Biochemist: The target is a bacterial SnoaL-like domain-containing protein.

Target sequence: MRPLIDRYIDAYNRIDVDAMLLTLHPAIVFENHAGGQRTLRTEGLLDFDRLARSTQPLFSARRQVITAYREQGDTAWAEIQFDGIFAIDLPNGIRAGQRIAMPGRSEYRVFDGLLVYIADHSA

Starting minibinder: GEEEVFLVFEVSELKSPAAIRVYQILQITIQYNRSQGVEITKEKLIEILEQLRDKYADDDDMRKVLEKIIHKVSQ

The predicted pose of the binder on its target:
């Protein structure tokens, strides 16, 4: 299952939403968690597509790197280092061209050779 | 310190491209500020939202979403 997750992350790093969708099961559930709280959940390819495309214009470059990895059965857990370069100015002093770096972790589940669940966690 | 605020969006609230984009912008803005040691209080959140409303004043869909969120947070 690591090669499938690597294809997803590679597409993410290229900011290539069509390539990301090719790794996903039609029943994909995506969740975002911040500070132990679920802040977003989508179900299905359509909602994932809308979410992923809304992120494209925020960064001129983005990168996730797996810094630790474990899998058991159909589930995998990865510790992630995220780096990004903002494409636009945002409130509270964020400027286009500015870098952001933060750790996170992701949970993945595979069904029928495709990612059926992705949960991203940040502090 | 002040109690931190976490935004939670229901799937029904994220039906439009504008609502999804506002969510993404808010989440990354909040995450960046926290990474810099800035506490996100209700007051700070309203400041961020007002700056975004002003930035997107000419985008009706974005502006309307932001005005709705500001109203909800201000309750």
């Amino acid at each position: 299952m690591r090669p499938l997750i690597d294809r997803y992350i590679d597409a993410y790093n290229r900011i290539d939403v069509d390539a990301m969708l090719l790794t996903l099961h039609p029943a994909i559930v995506f969740e975002n968690h911040a500070g132990g709280q679920r802040t977003l959940r989508t179900e299905g390819l359509l909602d994932f597509d809308r979410l992923a495309r809304s992120t494209q214009p925020l960064f001129s470059a983005r990168r996730q790197v797996i810094t630790a990895y474990r899998e058991q059965g159909d589930t995998a857990w990865a510790e992630i280092q995220f780096d990004g370069i903002f494409a636009i100015d945002l409130p509270n002093g964020i400027r286009a061209g500015q870098r952001i770096a933060m750790p996170g972790r992701s949970e993945y589940r595979v069904f029928d050779g495709l990612l059926v669940y992705i949960a991203d966690h940040s502090a | 310190g002040e109690e931190e605020v976490f935004l939670v969006f229901e799937v029904s609230e994220l039906k439009s491209p504008a609502a999804i984009r506002v969510y993404q912008i808010l989440q990354i803005t909040i995450q960046y500020n926290r990474s810099q040691g800035v506490e996100i209080t209700k007051e700070k959140l309203i400041e961020i939202l007002e700056q975004l409303r002003d930035k997107y004043a000419d985008d009706d869909d974005m502006r309307k979403v932001l005005e709705k969120i500001i109203h909800k947070v201000s309750q």

Structural biologist: All the structures and binding effects we discuss are predictions, not measurements.

Biochemist: What happens with Q27N and S35V in the binder's second helix?

Structural biologist: Predicted binding is stronger, so this variant becomes the template, the design that further replacements build on. Asn27, like the glutamine before it, only grazes target Asn32, Ala34 and Thr39. Val35 packs against target Met102, where serine had no steady contact. That nonpolar contact may explain the gain, though neither replacement is tested alone.

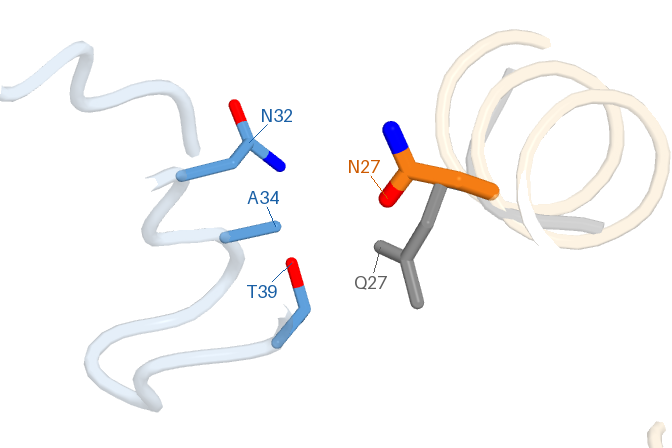
Q27N, with the old side chain in gray, the new one in orange, and target Asn32, Ala34 and Thr39 in blue. The close-ups each come from a single predicted structure, whose polar contacts are dashed; the description keeps to bonds found in a majority of the models.

Biochemist: And T29S with Q31L, in the same helix?

Structural biologist: The pair ranks lower and is dropped. Position 29 stays marginal to the interface. Leu31 still touches target Met102 but cannot make glutamine's hydrogen bond to target Ser122. Contacts also shift elsewhere, so the cause is uncertain.

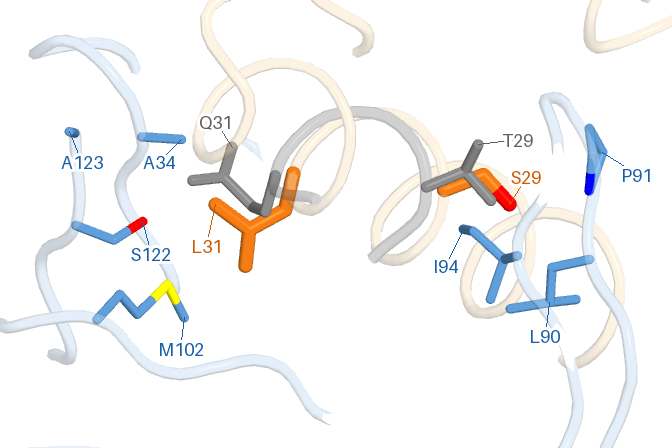
Q31L and T29S with target Leu90, Pro91, Ile94, Met102 and Ser122.

Biochemist: What about E3D and E10K in the first helix?

Structural biologist: They are predicted to weaken binding, so the template stands. Asp3 loses a faint contact with target Gln37, and the charge reversal at position 10 trades a salt bridge with target Arg38 for one with target Glu43. New backbone hydrogen bonds form to target Arg41, but binder Leu14, Ile20 and Tyr23 lose contacts, which may outweigh them.

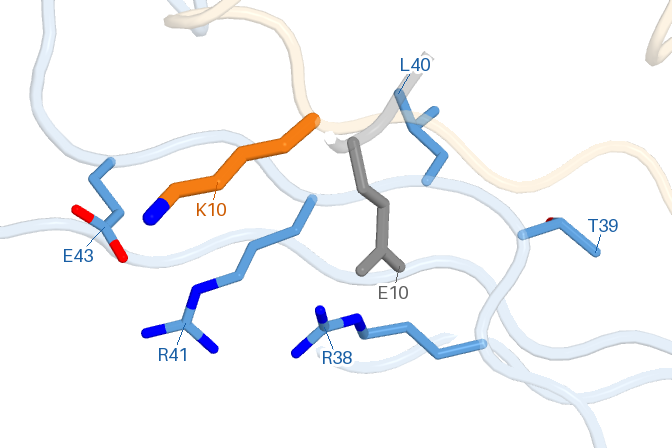
E10K with target Arg38, Arg41 and Glu43.

Biochemist: How do E10D and I28S fare?

Structural biologist: Predicted binding is far weaker, with no reliable placement of the binder, and neither is kept. In the template, Glu10 pairs with target Arg38, while Ile28 in the second helix rests against target Phe59 and Phe86. A small polar serine probably suits that aromatic patch poorly, though the shorter acid may also contribute.

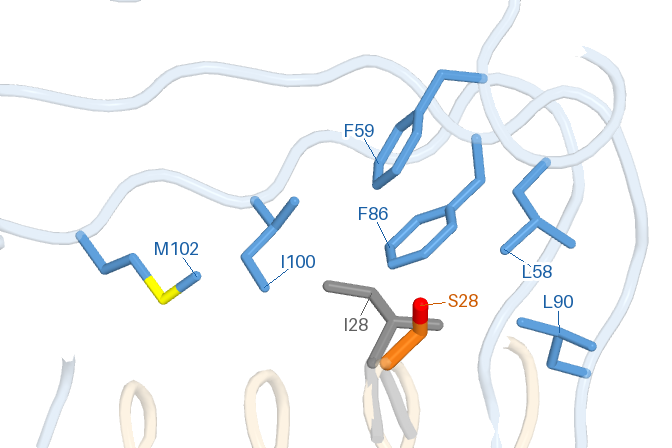
I28S laid onto the template's pose, with target Leu58, Phe59, Phe86 and Ile100.

Biochemist: What do I25V and Y32L do in the second helix?

Structural biologist: They underperform in silico and are set aside. The shorter Val25 hardly reaches target Leu90, which isoleucine packed against. Leu32 retains tyrosine's contacts with target Phe86, Ile94 and Ile100 but has no hydroxyl to bond with Gln98. Binder Ile28 and Val35 also lose packing, suggesting a looser fit along the helix.

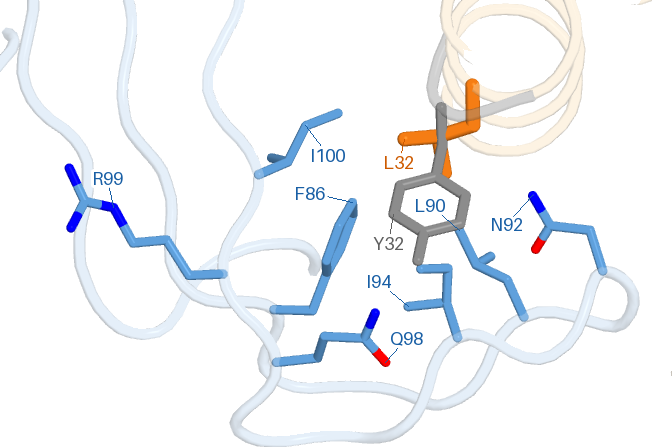
Y32L with target Phe86, Ile94, Gln98 and Ile100.

Biochemist: And R21K in that helix, with V38E in the following loop?

Structural biologist: The pair is predicted to be neutral, and the template stays. Lys21 gives up arginine's glancing contacts with target Pro57 and Ile88, and position 38 has no steady partner either way. Binder Tyr32 loses its hydrogen bond to target Gln98 at no evident cost, so that bond may be dispensable.

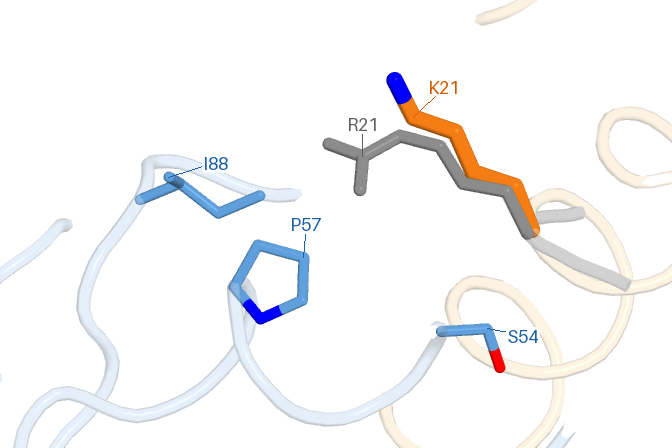
R21K with target Ser54, Pro57 and Ile88.

Biochemist: What comes of I25L with Q31V?

Structural biologist: This variant outperforms the template in silico and replaces it. Leu25 keeps target Leu90 and also reaches Leu58. Val31 holds on to target Met102 while giving up the hydrogen bond to Ser122, and binder Gln51 gains one to target Asn92. Broader hydrophobic coverage plausibly helps, but the credit belongs to the pair.

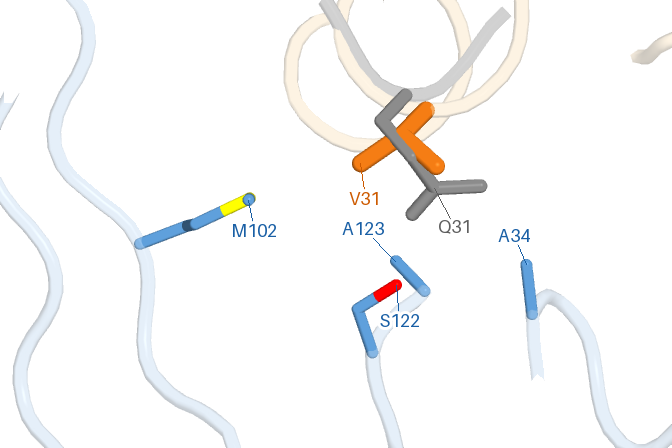
Q31V with target Ala34, Met102, Ser122 and Ala123.

Biochemist: How about K15Y, L25M and V35Y?

Structural biologist: Together they are predicted to be deleterious, and none is retained. In the loop before the second helix, Tyr15 forfeits lysine's salt bridge to target Asp47, although it also removes a like charge near Arg50. Met25 exchanges target Leu58 for Ile88. Tyr35 adds target Pro103, but binder Tyr32 slips off target Phe86. The losses apparently dominate.

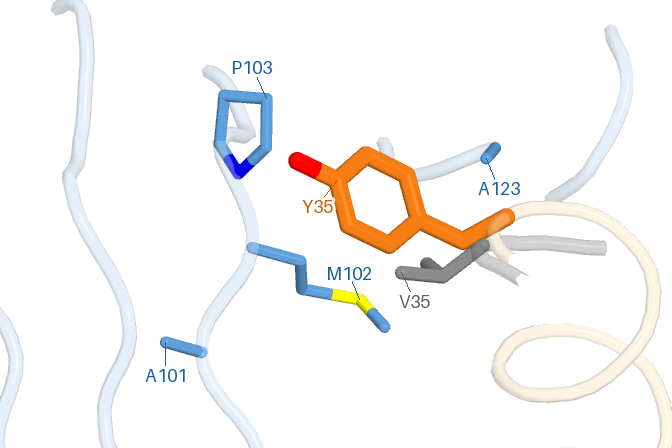
V35Y with target Ala101, Met102, Pro103 and Ala123.

Biochemist: What happens with Y23N, Q24E, I28F and V31Y, all in the second helix?

Structural biologist: The variant ranks far lower and is discarded. It has no dependable bound arrangement, so only the old contacts can guide us. Tyr23 hydrogen-bonds to target Asn32 and Thr39, Gln24 to the backbone of target Leu51, and Ile28 and Val31 cover hydrophobic surface. Added charge and bulk could disrupt this face, as could losing the Tyr23 ring.

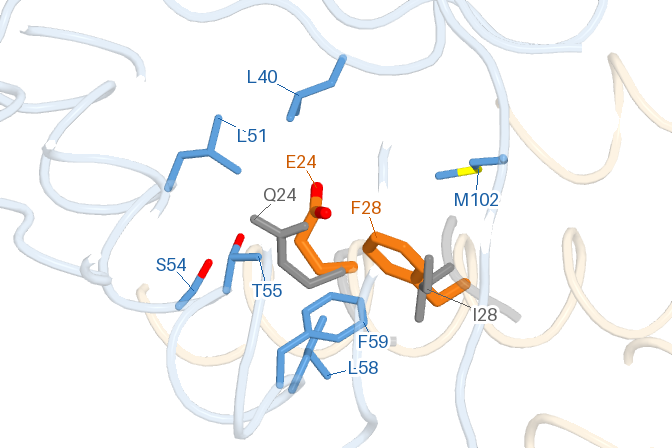
I28F and Q24E with target Leu51, Thr55, Leu58 and Phe59.

Biochemist: And S16N, R34A, Q51M and L52V?

Structural biologist: Predicted binding is much weaker, with no trustworthy pose, so the template is unchanged. There, loop residue Ser16 skims target Arg50 and Arg34 lies against target Ala123. Gln51 and Leu52 in the third helix both meet target Pro91, and Gln51 hydrogen-bonds to target Asn92. Methionine lacks the amide for that bonding, one possible cause among several.

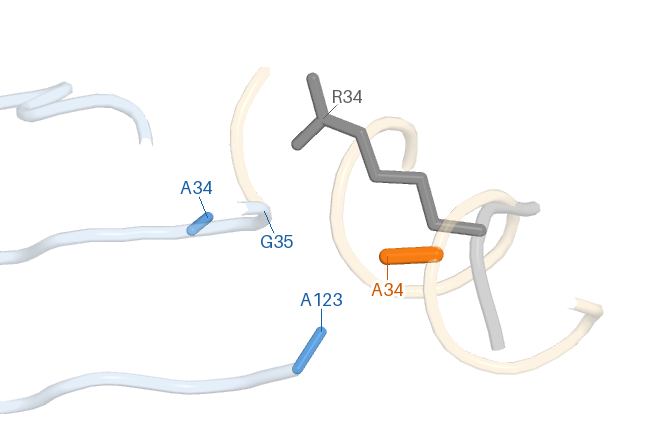
R34A with target Ala34, Gly35 and Ala123.

Biochemist: What does V31Q do alongside N33S?

Structural biologist: The combination is predicted to weaken binding and is not adopted. Gln31 recovers its hydrogen bond to target Ser122, while Ser33 still bonds to target Asn92 but loses asparagine's packing there. Binder Arg34 and Gln51 also shed contacts. Restoring the Ser122 bond is evidently not enough to compensate.

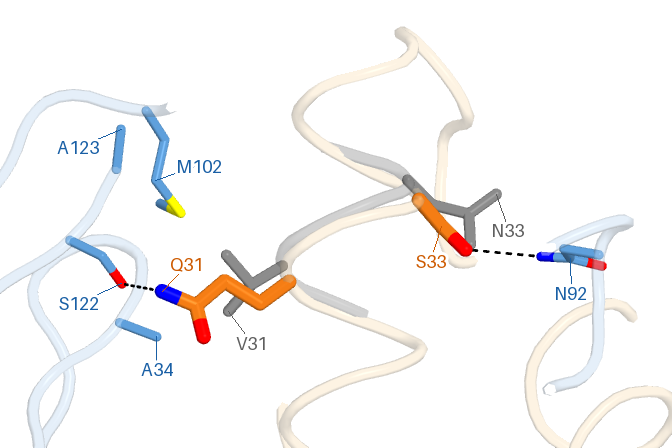
V31Q and N33S with target Asn92, Met102 and Ser122.

Biochemist: How do E3Q, Y32L and V35W compare with the template?

Structural biologist: They rank lower and are left behind. Gln3 lets go of target Gln37, and Leu32 again keeps its hydrophobic partners without bonding to target Gln98. Trp35 adds contact with target Pro103 and a hydrogen bond to the Ala101 backbone, while binder Tyr23 loses its hydrogen bonds. Both Leu32 variants underperform, hinting that tyrosine fits better.

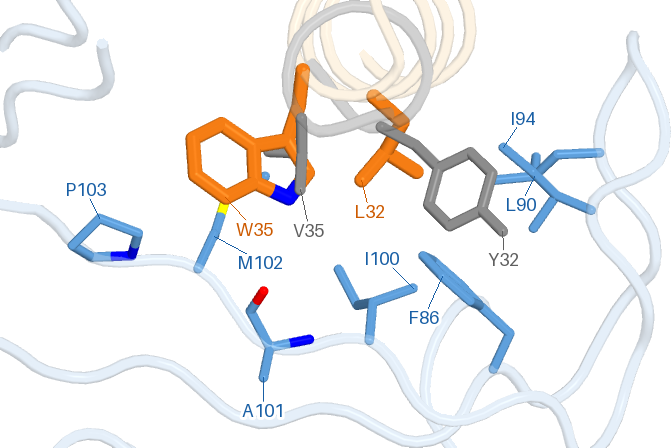
Y32L and V35W with target Phe86, Ile94, Ala101, Met102 and Pro103.

Biochemist: What about F6K, Q24V, L26V and D58E?

Structural biologist: They are predicted to be beneficial, and all enter the template. Gln24 touched target Leu51 and Thr55 and bonded to the Leu51 backbone; Val24 instead sits against target Ser54 and Leu58. Position 6 in the first helix moves from target Thr39 to Gln37, and binder positions 26 and 58 remain off the interface. Valine may suit the nonpolar surface at target Leu58, but its effect is not isolated.

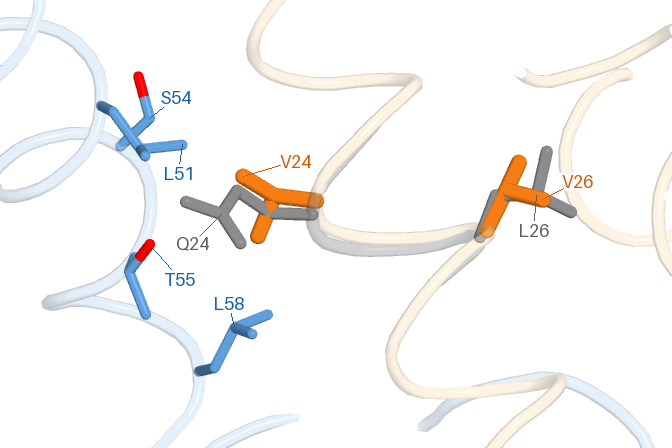
Q24V and L26V with target Leu51, Ser54, Thr55 and Leu58.

Biochemist: And E4D, F9Y, L14T and V24P?

Structural biologist: This set underperforms by a wide margin in silico, yields no convincing complex and is dropped. In the template, Glu4 has no steady partner, Phe9 meets target Thr39, and loop residue Leu14 meets target Leu40. Proline lacks a backbone amide hydrogen and may distort the second helix where Val24 faces the target. Threonine could also weaken the loop's packing.

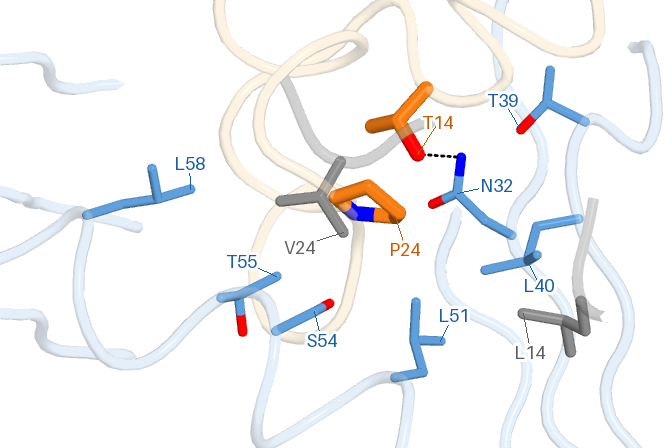
V24P and L14T with target Leu40, Leu51, Ser54 and Leu58.

Biochemist: What follows from K6S, N27Q, Y32I and V35L?

Structural biologist: Predicted binding is far weaker, so the template holds. Several contacts are new: Ser6 hydrogen-bonds to target Gln37, Gln27 packs against target Thr39, and Leu35 reaches target Ala123. However, Ile32 loses target Phe86 and Gln98, and binder Val24 and Ile28 lose some packing. Gains at the edges seem unable to offset a poorer fit at the center.

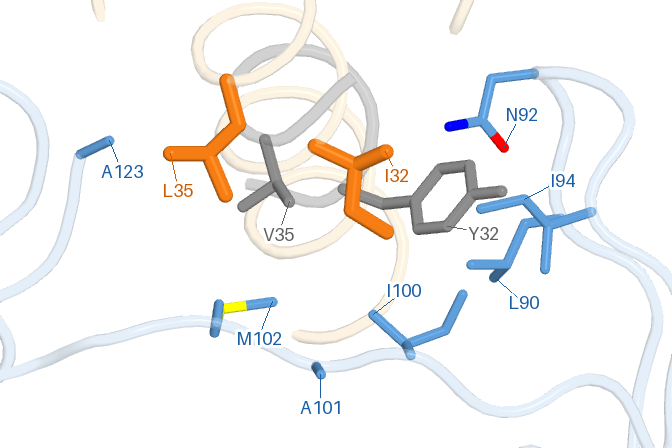
Y32I and V35L with target Ile94, Ile100, Met102 and Ala123.

Biochemist: How do E13D, I20M, V35L and E47R fare?

Structural biologist: They rank about level with the template and are not carried forward. Met20 extends from target Leu51 to Asp47 and Arg50, and Leu35 adds target Ile100. Binder positions 13 and 47 have little or no contact either way. Meanwhile, binder Tyr23 disengages from target Asn32 and Thr39, so gains and losses may cancel.

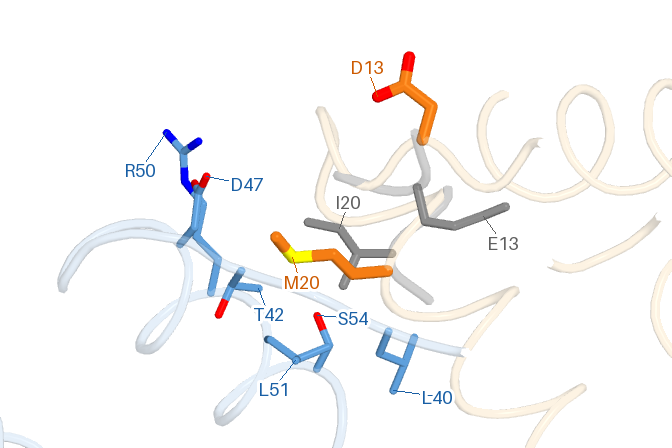
I20M and E13D with target Asp47, Arg50 and Leu51.

Biochemist: And E2A with I20V?

Structural biologist: Predicted binding is essentially unchanged, and the template stays. Position 2 only brushes target Gln37 with either residue. Val20, early in the second helix, keeps target Leu51 and adds Arg50. This position seems to tolerate several hydrophobic side chains.

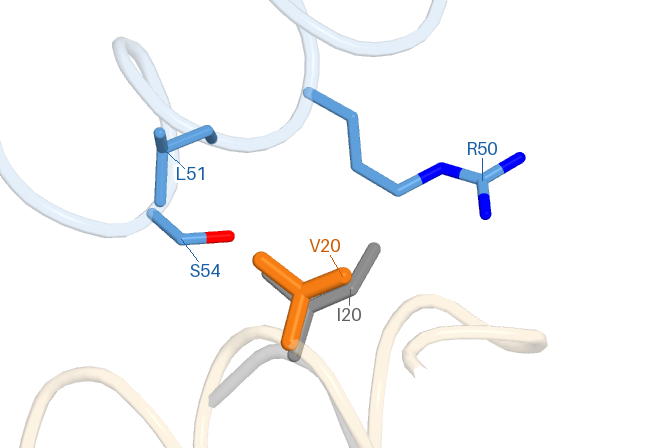
I20V with target Arg50, Leu51 and Ser54.

Biochemist: What do F9Y, S12I and K44V do?

Structural biologist: They are predicted to strengthen binding and join the template. Tyr9 lies against target Thr39 as phenylalanine did, loop position 12 still has no steady partner, and position 44 in the third helix still only grazes target Asn92. The contacts do not explain this gain.

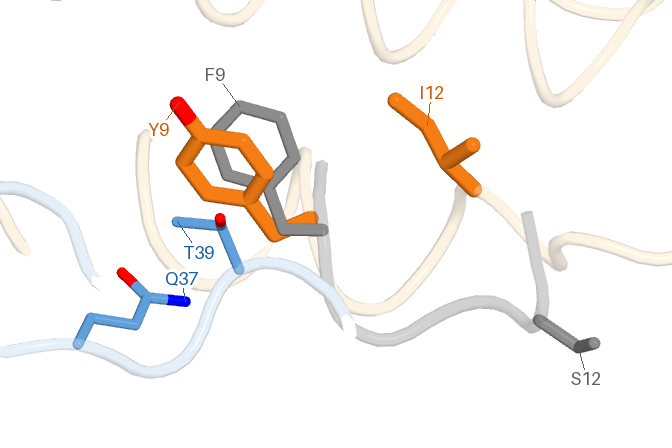
F9Y and S12I with target Gln37 and Thr39.

Biochemist: Which design ranks highest overall?

Structural biologist: That variant does, far above the starting design, and its interface is predicted with confidence. It carries F6K, F9Y, S12I, Q24V, I25L, L26V, Q27N, Q31V, S35V, K44V and D58E.

Final sequence: GEEEVKLVYEVIELKSPAAIRVYVLVNITIVYNRVQGVEITKEVLIEILEQLRDKYAEDDDMRKVLEKIIHKVSQ

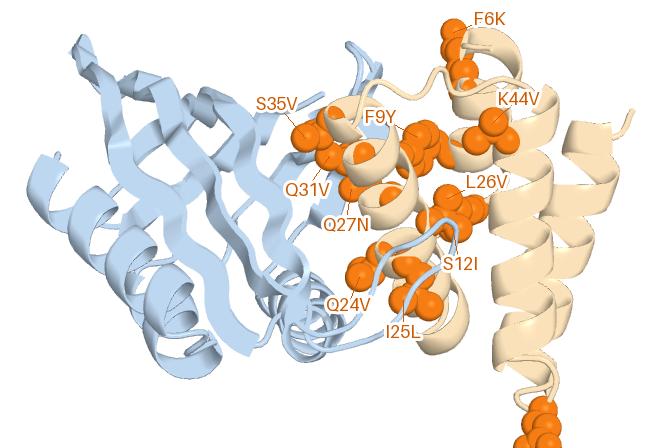
The final complex, with the target in pale blue, the binder in pale orange and side chains that differ from the start as orange spheres.

Biochemist: So what does this target want from a binder?

Structural biologist: The predictions favor a largely hydrophobic face on the second helix, although every variant combines replacements, so preferences at single positions are inferences. At its center, Ile28 covers target Leu58, Phe59 and Phe86, and aromatic Tyr32 covers target Phe86, Ile94 and Ile100. Compact valines suit position 24, against target Ser54 and Leu58, and positions 31 and 35, against target Met102. Position 20 accepts isoleucine, valine or methionine beside target Leu51.

On one flank, the favored design places an aromatic residue at 9, leucine at 14 and tyrosine at 23 along target Thr39 and Leu40. On the other, binder Ile48, Gln51 and Leu52 gather around target Pro91, with hydrogen bonds from Gln51 to target Asn92 and from Lys55 to the backbone of target Asp89.

The predictions disfavor variants with serine or phenylalanine at 28, leucine or isoleucine at 32, proline or glutamate at 24, or large aromatics at 35. They favor preserving the central packing over adding hydrogen bonds or peripheral contacts at its expense.